User: The target is DprA-like DNA processing chain A.

Target sequence: MTRVVLVTGSRDLTEEHIVHEELYTEARKAGGLRNLTVRHGGATGADHWAHTFCVKHPEVTEDEVKADWNRDCTGQCFHGPRYKDGKPYCPVAGVLRNQAMVDKGADIALAFPRGQARGTNDCIRRAKKAQIPVVVR

Starting minibinder: VLEEALKELQEDFEEDVQYYLPSYTPEQASELFDSFLKAYKSGISYEEWLRNNGFNVIQKDTDNLDDYNDEEMAQLLLAAHWMRLEKIMAAA

In silico complex, binder last:
């Protein structure tokens, strides 16, 4: 019924058209844009281009899963309190977000790594472990 | 149940160690997990465990995982495994 696409990639990705081309391909596989869900982490770059696709095509379901960098880790994390700009800061939030995106399930992951793409590679490894097919561009 | 969850955790832990810290042999990764589990059961914090094992605990303040090197990524992944261990042990 609904095809779920997980998008991950470089925060520095400039090629919006590559992301949109792959999302159009997945929409066609889904039988139309209204049958597509696009999941992403809400970051810049690849995630932003997934967002712009959803803005351009309102019938697409956008599922944004943001990392909670400012979460209060008191009693739930390994580290003592850390702060950034006067707010709590949790350095683990990014990997927790990547796991949360994969745990929600997806039919395919589209990855757009650039350079040393450790965050993107983390998401790829989690998707593969969950038996989600991964297409790397 | 408990044994199965710990086995799955150990497998994921060792895979992450070998991926990001490739100088660890499979035996060394297994020994590291044993010390990880022992530290948890002894009430030692994960941050203290990291220091005891010679890691330079992350001090970076970034929201971009691509800013971390391999050792730092290992620390973040193993932190997530520590949280997973807490859940396993709480359910036991």
């Amino acid at each position: 019924m609904t095809r779920v696409v997980l998008v991950t990639g470089s925060r520095d990705l400039t090629e919006e058209h590559i992301v949109h081309e792959e999302l159009y391909t997945e929409a066609r596989k889904a039988g139309g844009l209204r049958n597509l869900t696009v999941r992403h982490g809400g970051a810049t770059g690849a995630d932003h281009w997934a967002h712009t696709f959803c803005v351009k095509h309102p019938e697409v379901t956008e599922d944004e899963v943001k990392a909670d960098w400012n979460r209060d880790c008191t009693g739930q994390c390994f580290h003592g309190p850390r702060y950034k700009d006067g707010k709590p800061y949790c350095p683990v939030a990014g990997v927790l977000r990547n796991q949360a995106m994969v745990d929600k399930g997806a039919d395919i992951a589209l990855a757009f790594p650039r350079g040393q793409a450790r965050g993107t590679n983390d998401c790829i490894r989690r998707a593969k472990k969950a038996q989600i097919p991964v297409v790397v561009r | 149940v408990l044994e199965e969850a710990l086995k799955e955790l150990q497998e994921d832990f060792e895979e992450d160690v070998q991926y990001y810290l490739p100088s660890y042999t499979p035996e060394q990764a297994s020994e590291l997990f044993d010390s990880f589990l022992k530290a948890y059961k002894s009430g030692i914090s994960y941050e203290e465990w990291l220091r005891n094992n010679g890691f330079n605990v992350i001090q970076k303040d970034t929201d971009n995982l691509d800013d971390y090197n391999d050792e730092e990524m290992a620390q973040l992944l193993l932190a997530a495994h520590w949280m997973r261990l807490e859940k396993i042990m709480a359910a036991a």

Reply: Every structure and outcome here is a prediction, and none rests on a binding measurement.

User: Round 1 is W82K, in binder helix 4, where W82 has no consistent target contact. What happens?

Reply: The edit is predicted to be tolerated, with no gain, so it is not kept. Lysine only grazes target G75 and Q76, suggesting a peripheral position.

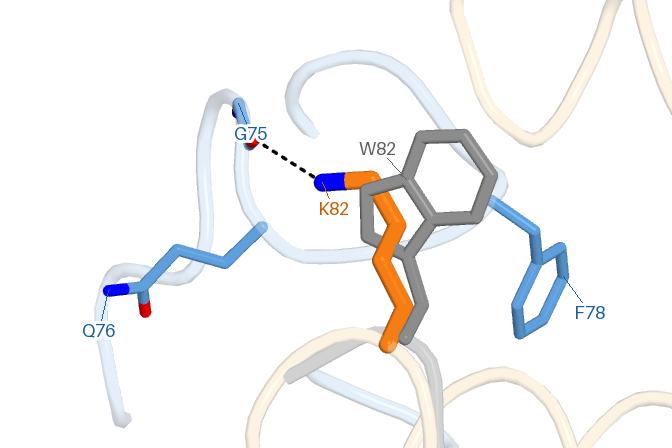
W82K beside target G75, Q76 and F78, with the old side chain gray, the new one orange and target residues blue. Here and below, any dashes link polar atoms that lie close in one sampled model; some don't hold up in repeat predictions, and the text doesn't count them.

User: Round 2 is D66M. This binder loop aspartate rests against target A117 and hydrogen-bonds to the backbone of R118 and G119.

Reply: This is expected to hurt. Methionine merely brushes the target around Q116 to R118 and a few nearby residues, while binder L65 loses target V95. It probably cannot replace the aspartate's anchoring hydrogen bonds.

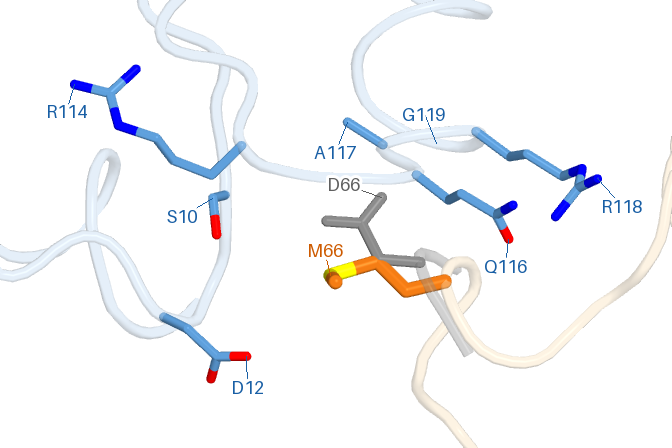
D66M with target residues including A117, R118 and G119.

User: What about round 3, N64L, where the loop asparagine lies against target R11?

Reply: It is predicted to be damaging. Leucine still touches R11, so the contacts offer no clear explanation, though a polar amide may suit the arginine better.

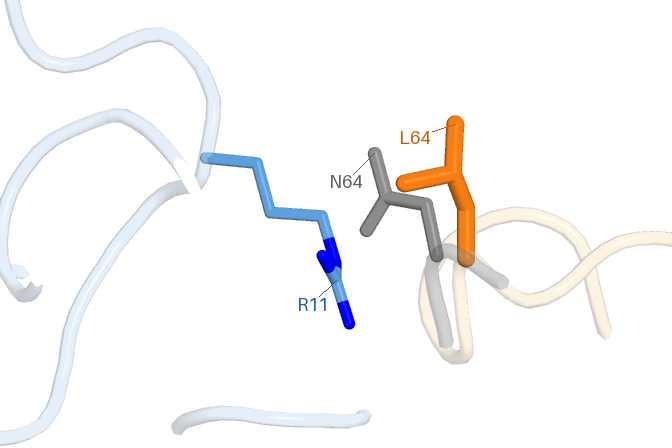
N64L beside target R11.

User: Round 4 is D63I. In the same loop, D63 touches target W69 and makes a backbone hydrogen bond to R11.

Reply: Little change is expected, and D63 stays. Isoleucine keeps those contacts, adds packing against target R11 and Y89 and bonds to Y89 through its backbone, without evident benefit.

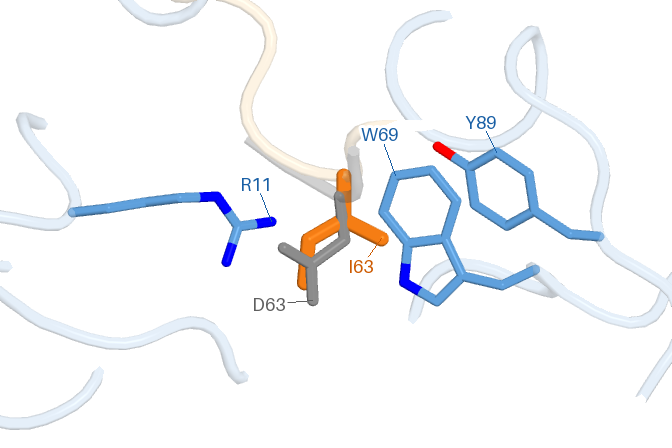
D63I with target R11, W69 and Y89.

User: In round 5, D12A replaces a binder helix 1 aspartate that forms a salt bridge with target K129.

Reply: Alanine is predicted to be tolerated but is not adopted. It hardly reaches K129. Binder E15 now packs there, and binder Y20 and L77 engage target D122, which may compensate.

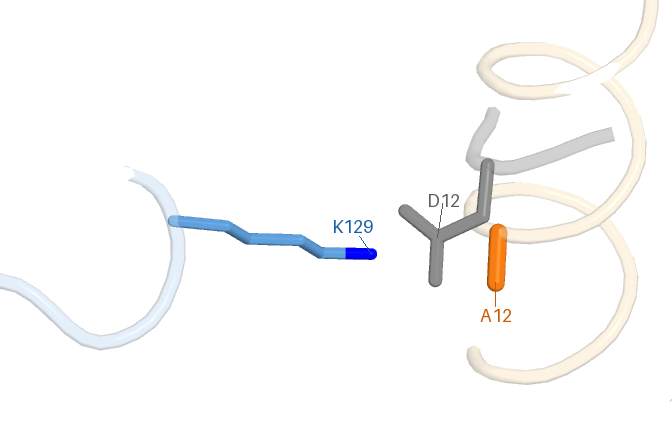
Binder edit D12A beside target K129.

User: Round 6 is A80E, in helix 4. The alanine only skims target V92, V95 and L96.

Reply: This is predicted to be highly advantageous, giving a new best design so far. Glutamate lies against L96 and forms a salt bridge with target R126, although binder A79 loses V92. Its methylenes probably cover the leucine while its charged tip reaches the arginine.

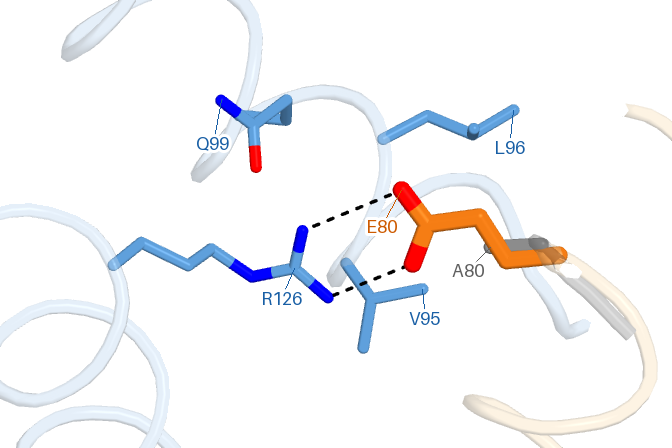
A80E with target V95, L96, Q99 and R126.

User: Round 7 adds D63W to that design. D63 still meets target W69 and bonds to R11 through its backbone.

Reply: It is expected neither to help nor to hurt, so D63 remains. Tryptophan retains both contacts and also reaches target K84 and Y89, but the extra bulk apparently earns nothing.

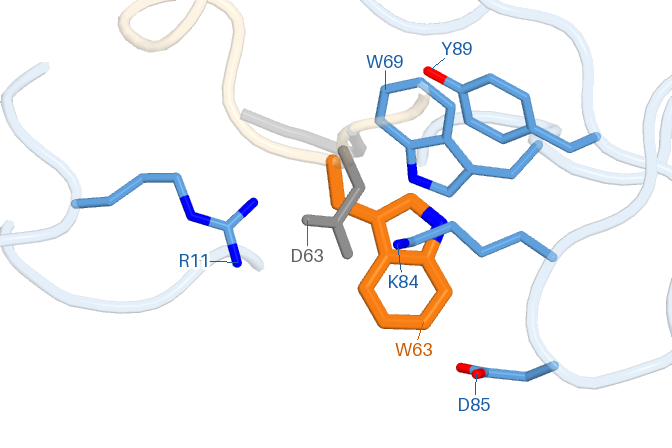
D63W with target R11, W69, K84, D85 and Y89.

User: And round 8, D63R, replacing the same aspartate beside target R11 and W69?

Reply: Arginine is expected to help, and it joins E80 in the best design so far. The contacts are unchanged and do not explain the gain. Removing the negative charge seems insufficient, since isoleucine and tryptophan do that too.

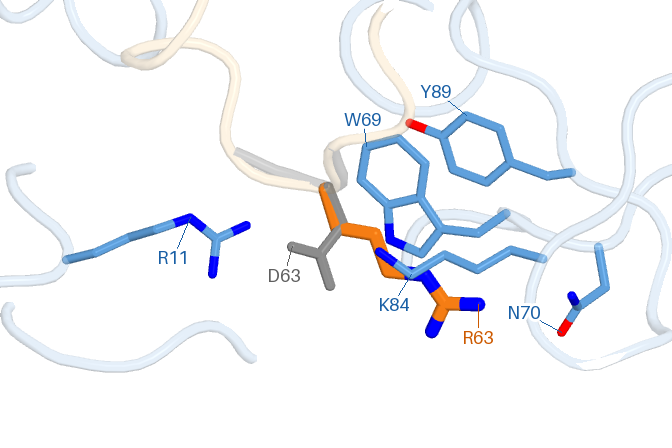
D63R with target R11, W69, N70, K84 and Y89.

User: Round 9 is E80D. The helix 4 glutamate touches target L96 and pairs with R126.

Reply: The edit is predicted to be severely damaging. Aspartate keeps the salt bridge but, being a methylene shorter, loses L96. Charge alone appears not to be enough.

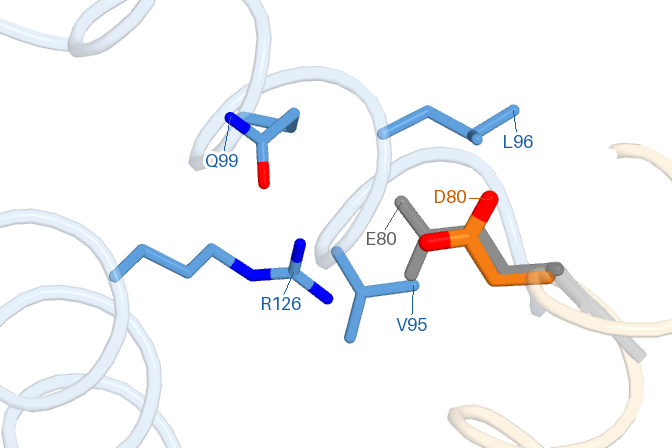
E80D with target V95, L96, Q99 and R126.

User: Round 10, E80M, replaces that same partner of target L96 and R126. How does it fare?

Reply: It is expected to hurt badly, so E80 stays. Methionine contacts target L96, Q99 and R126, and binder A79 regains V92, but the salt bridge is gone. Together, these variants suggest that the position needs both reach and negative charge.

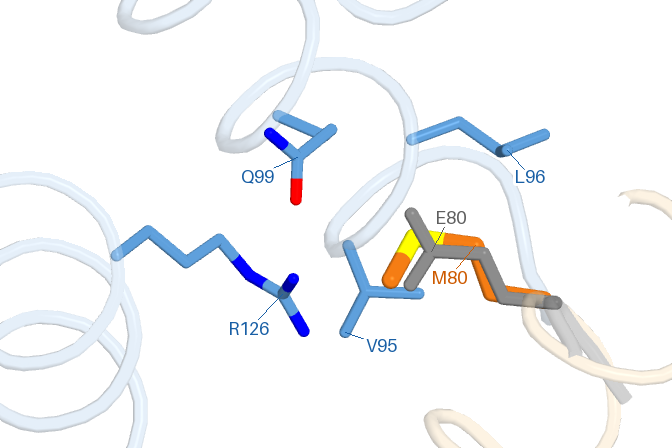
E80M with target V95, L96, Q99 and R126.

User: Round 11 is D61S. This loop aspartate has a salt bridge to target R82, a backbone hydrogen bond to K84 and contact with Y89.

Reply: Serine is predicted to be tolerated, without displacing D61. It keeps the K84 bond and lies against K84 and Y89. The salt bridge disappears, as do the contacts of binder I58 with target F78 and binder K60 with R82. A new hydrogen bond from binder Y68 to Y89 may offset these losses.

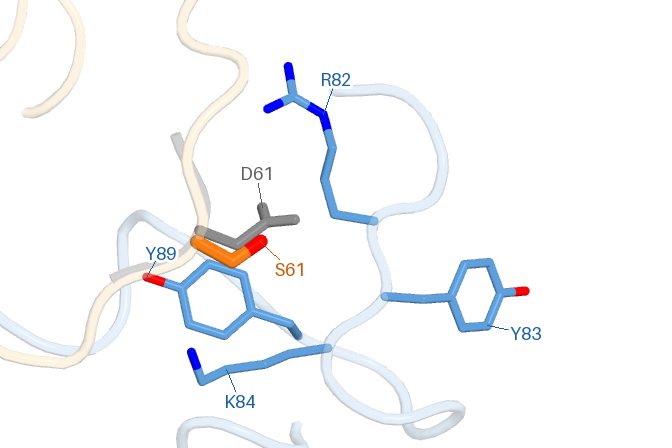
D61S with target R82, Y83, K84 and Y89.

User: In round 12 the edit is I58Q. The loop isoleucine sits against target F78, and its backbone bonds to R82.

Reply: The predicted effect is damaging. Glutamine keeps the backbone bond but leaves F78, as do binder E47 and L76. E47 pairs with R82 instead, and L76 also loses target V95. A polar side chain probably suits this hydrophobic cluster poorly.

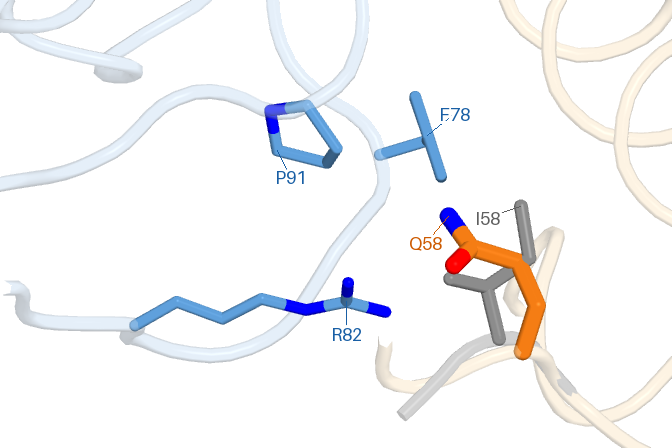
I58Q with target F78, R82 and P91.

User: Round 13 is K60I, at a loop lysine whose backbone hydrogen-bonds to target R82.

Reply: No real difference is expected, and K60 is retained. Isoleucine has no lasting target contact, but binder Y46, E47 and V57 pick up target C77, H79 and F78 respectively, perhaps balancing the lost bond.

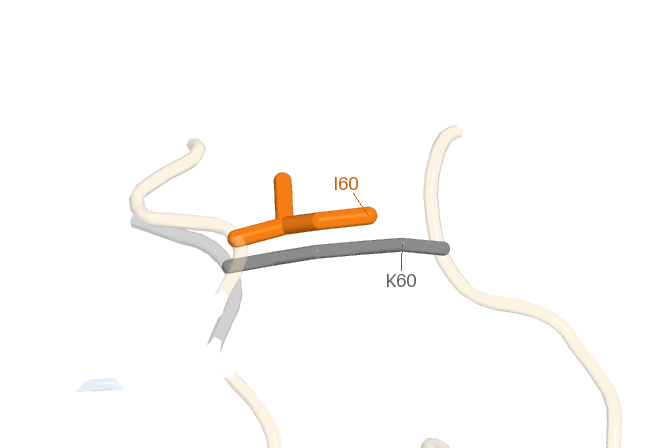
K60I, with no target residue close enough to draw.

User: What of round 14, M73Y? This helix 4 methionine rests on target R118 and D122.

Reply: Tyrosine is expected to hurt. It keeps both contacts, adds target V95 and G119 and hydrogen-bonds to D122, yet binder I58 and L76 lose target F78. The rigid ring may shift how the binder sits.

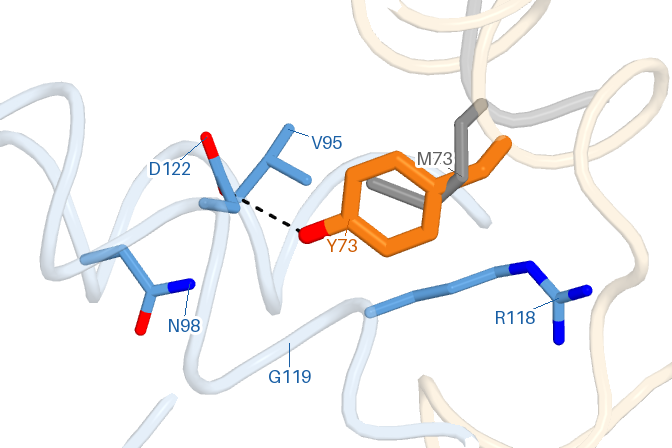
M73Y with target V95, N98, R118, G119 and D122.

User: Round 15 is R63F. The loop arginine touches target W69, with a backbone bond to R11.

Reply: The swap is predicted to be tolerated, though R63 stays. Phenylalanine keeps those contacts and adds target K84 and Y89. Binder Q59, D61 and Y68 gain contacts, possibly compensating as E47, I58 and L76 leave target F78. A positive charge here thus seems dispensable.

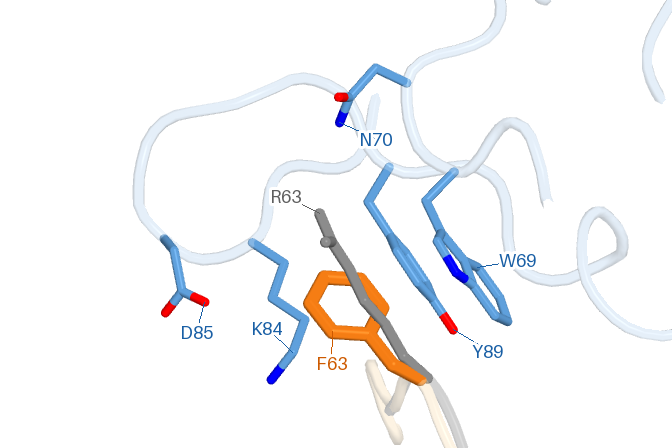
R63F with target W69, N70, K84, D85 and Y89.

User: Round 16 is N69T, at a loop residue that just grazes target R118.

Reply: The predicted effect is neutral, and the edit is not kept. Threonine touches R118 just as lightly, so neither side chain seems to contribute much.

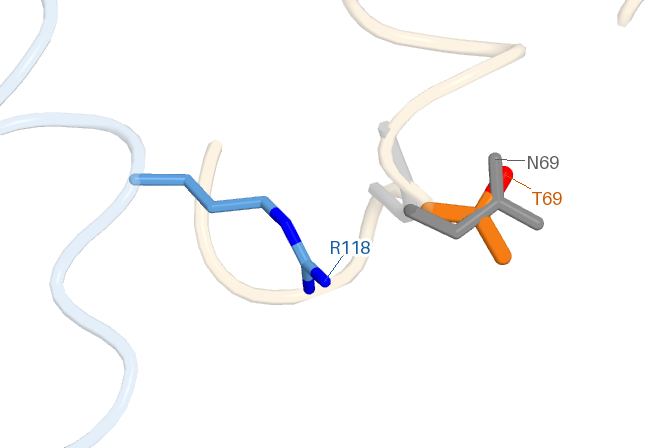
N69T beside target R118.

User: Round 17 is V1G, at the binder's N-terminus, where valine makes no stable target contact.

Reply: Glycine is predicted to be advantageous and is carried forward. It makes no stable contact either, and binder K60 loses its backbone bond to target R82, so the contacts leave this gain unexplained.

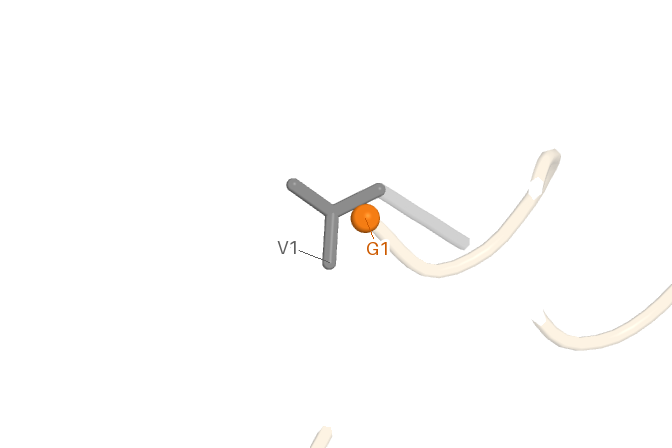
V1G, with no target residue near enough to show.

User: Which design is best overall, and what does this target want?

Reply: The best carries V1G, D63R and A80E. It is predicted to be far better than the start, with a confidently modelled interface.

Its sequence: GLEEALKELQEDFEEDVQYYLPSYTPEQASELFDSFLKAYKSGISYEEWLRNNGFNVIQKDTRNLDDYNDEEMAQLLLAEHWMRLEKIMAAA

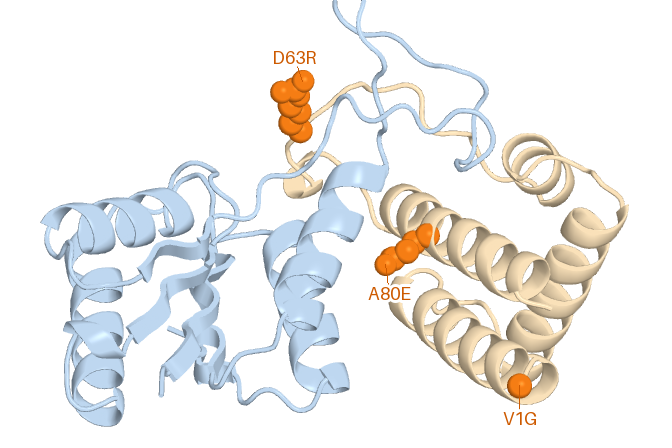
The final complex, with the target pale blue, the binder pale orange and side chains that differ from the start as orange spheres.

The predictions most strongly favor glutamate at binder position 80, which both covers target L96 and pairs with R126. A shorter acid or an uncharged methionine does much worse.

In the binder loop, they favor aspartate at 66 for the target backbone at R118 and G119, asparagine at 64, which hydrogen-bonds to target R11 in the final model, and hydrophobic isoleucine at 58 against target F78. In helix 4, flexible methionine is preferred to tyrosine at 73. Arginine is favored at 63, with phenylalanine comparable, and glycine at 1, both for unclear reasons.

The modelled interface also sets binder L65, L76 and L77 against target V95, and binder E15, D16 and D70 against the basic target residues R125, K129 and R118, though no edit tests these positions. Binder positions 12, 60, 61, 69 and 82 each accept the substitution tried.

The predictions argue against hydrophobic replacements at 64 and 66, a polar one at 58, and choosing a side chain simply because it touches more of the target.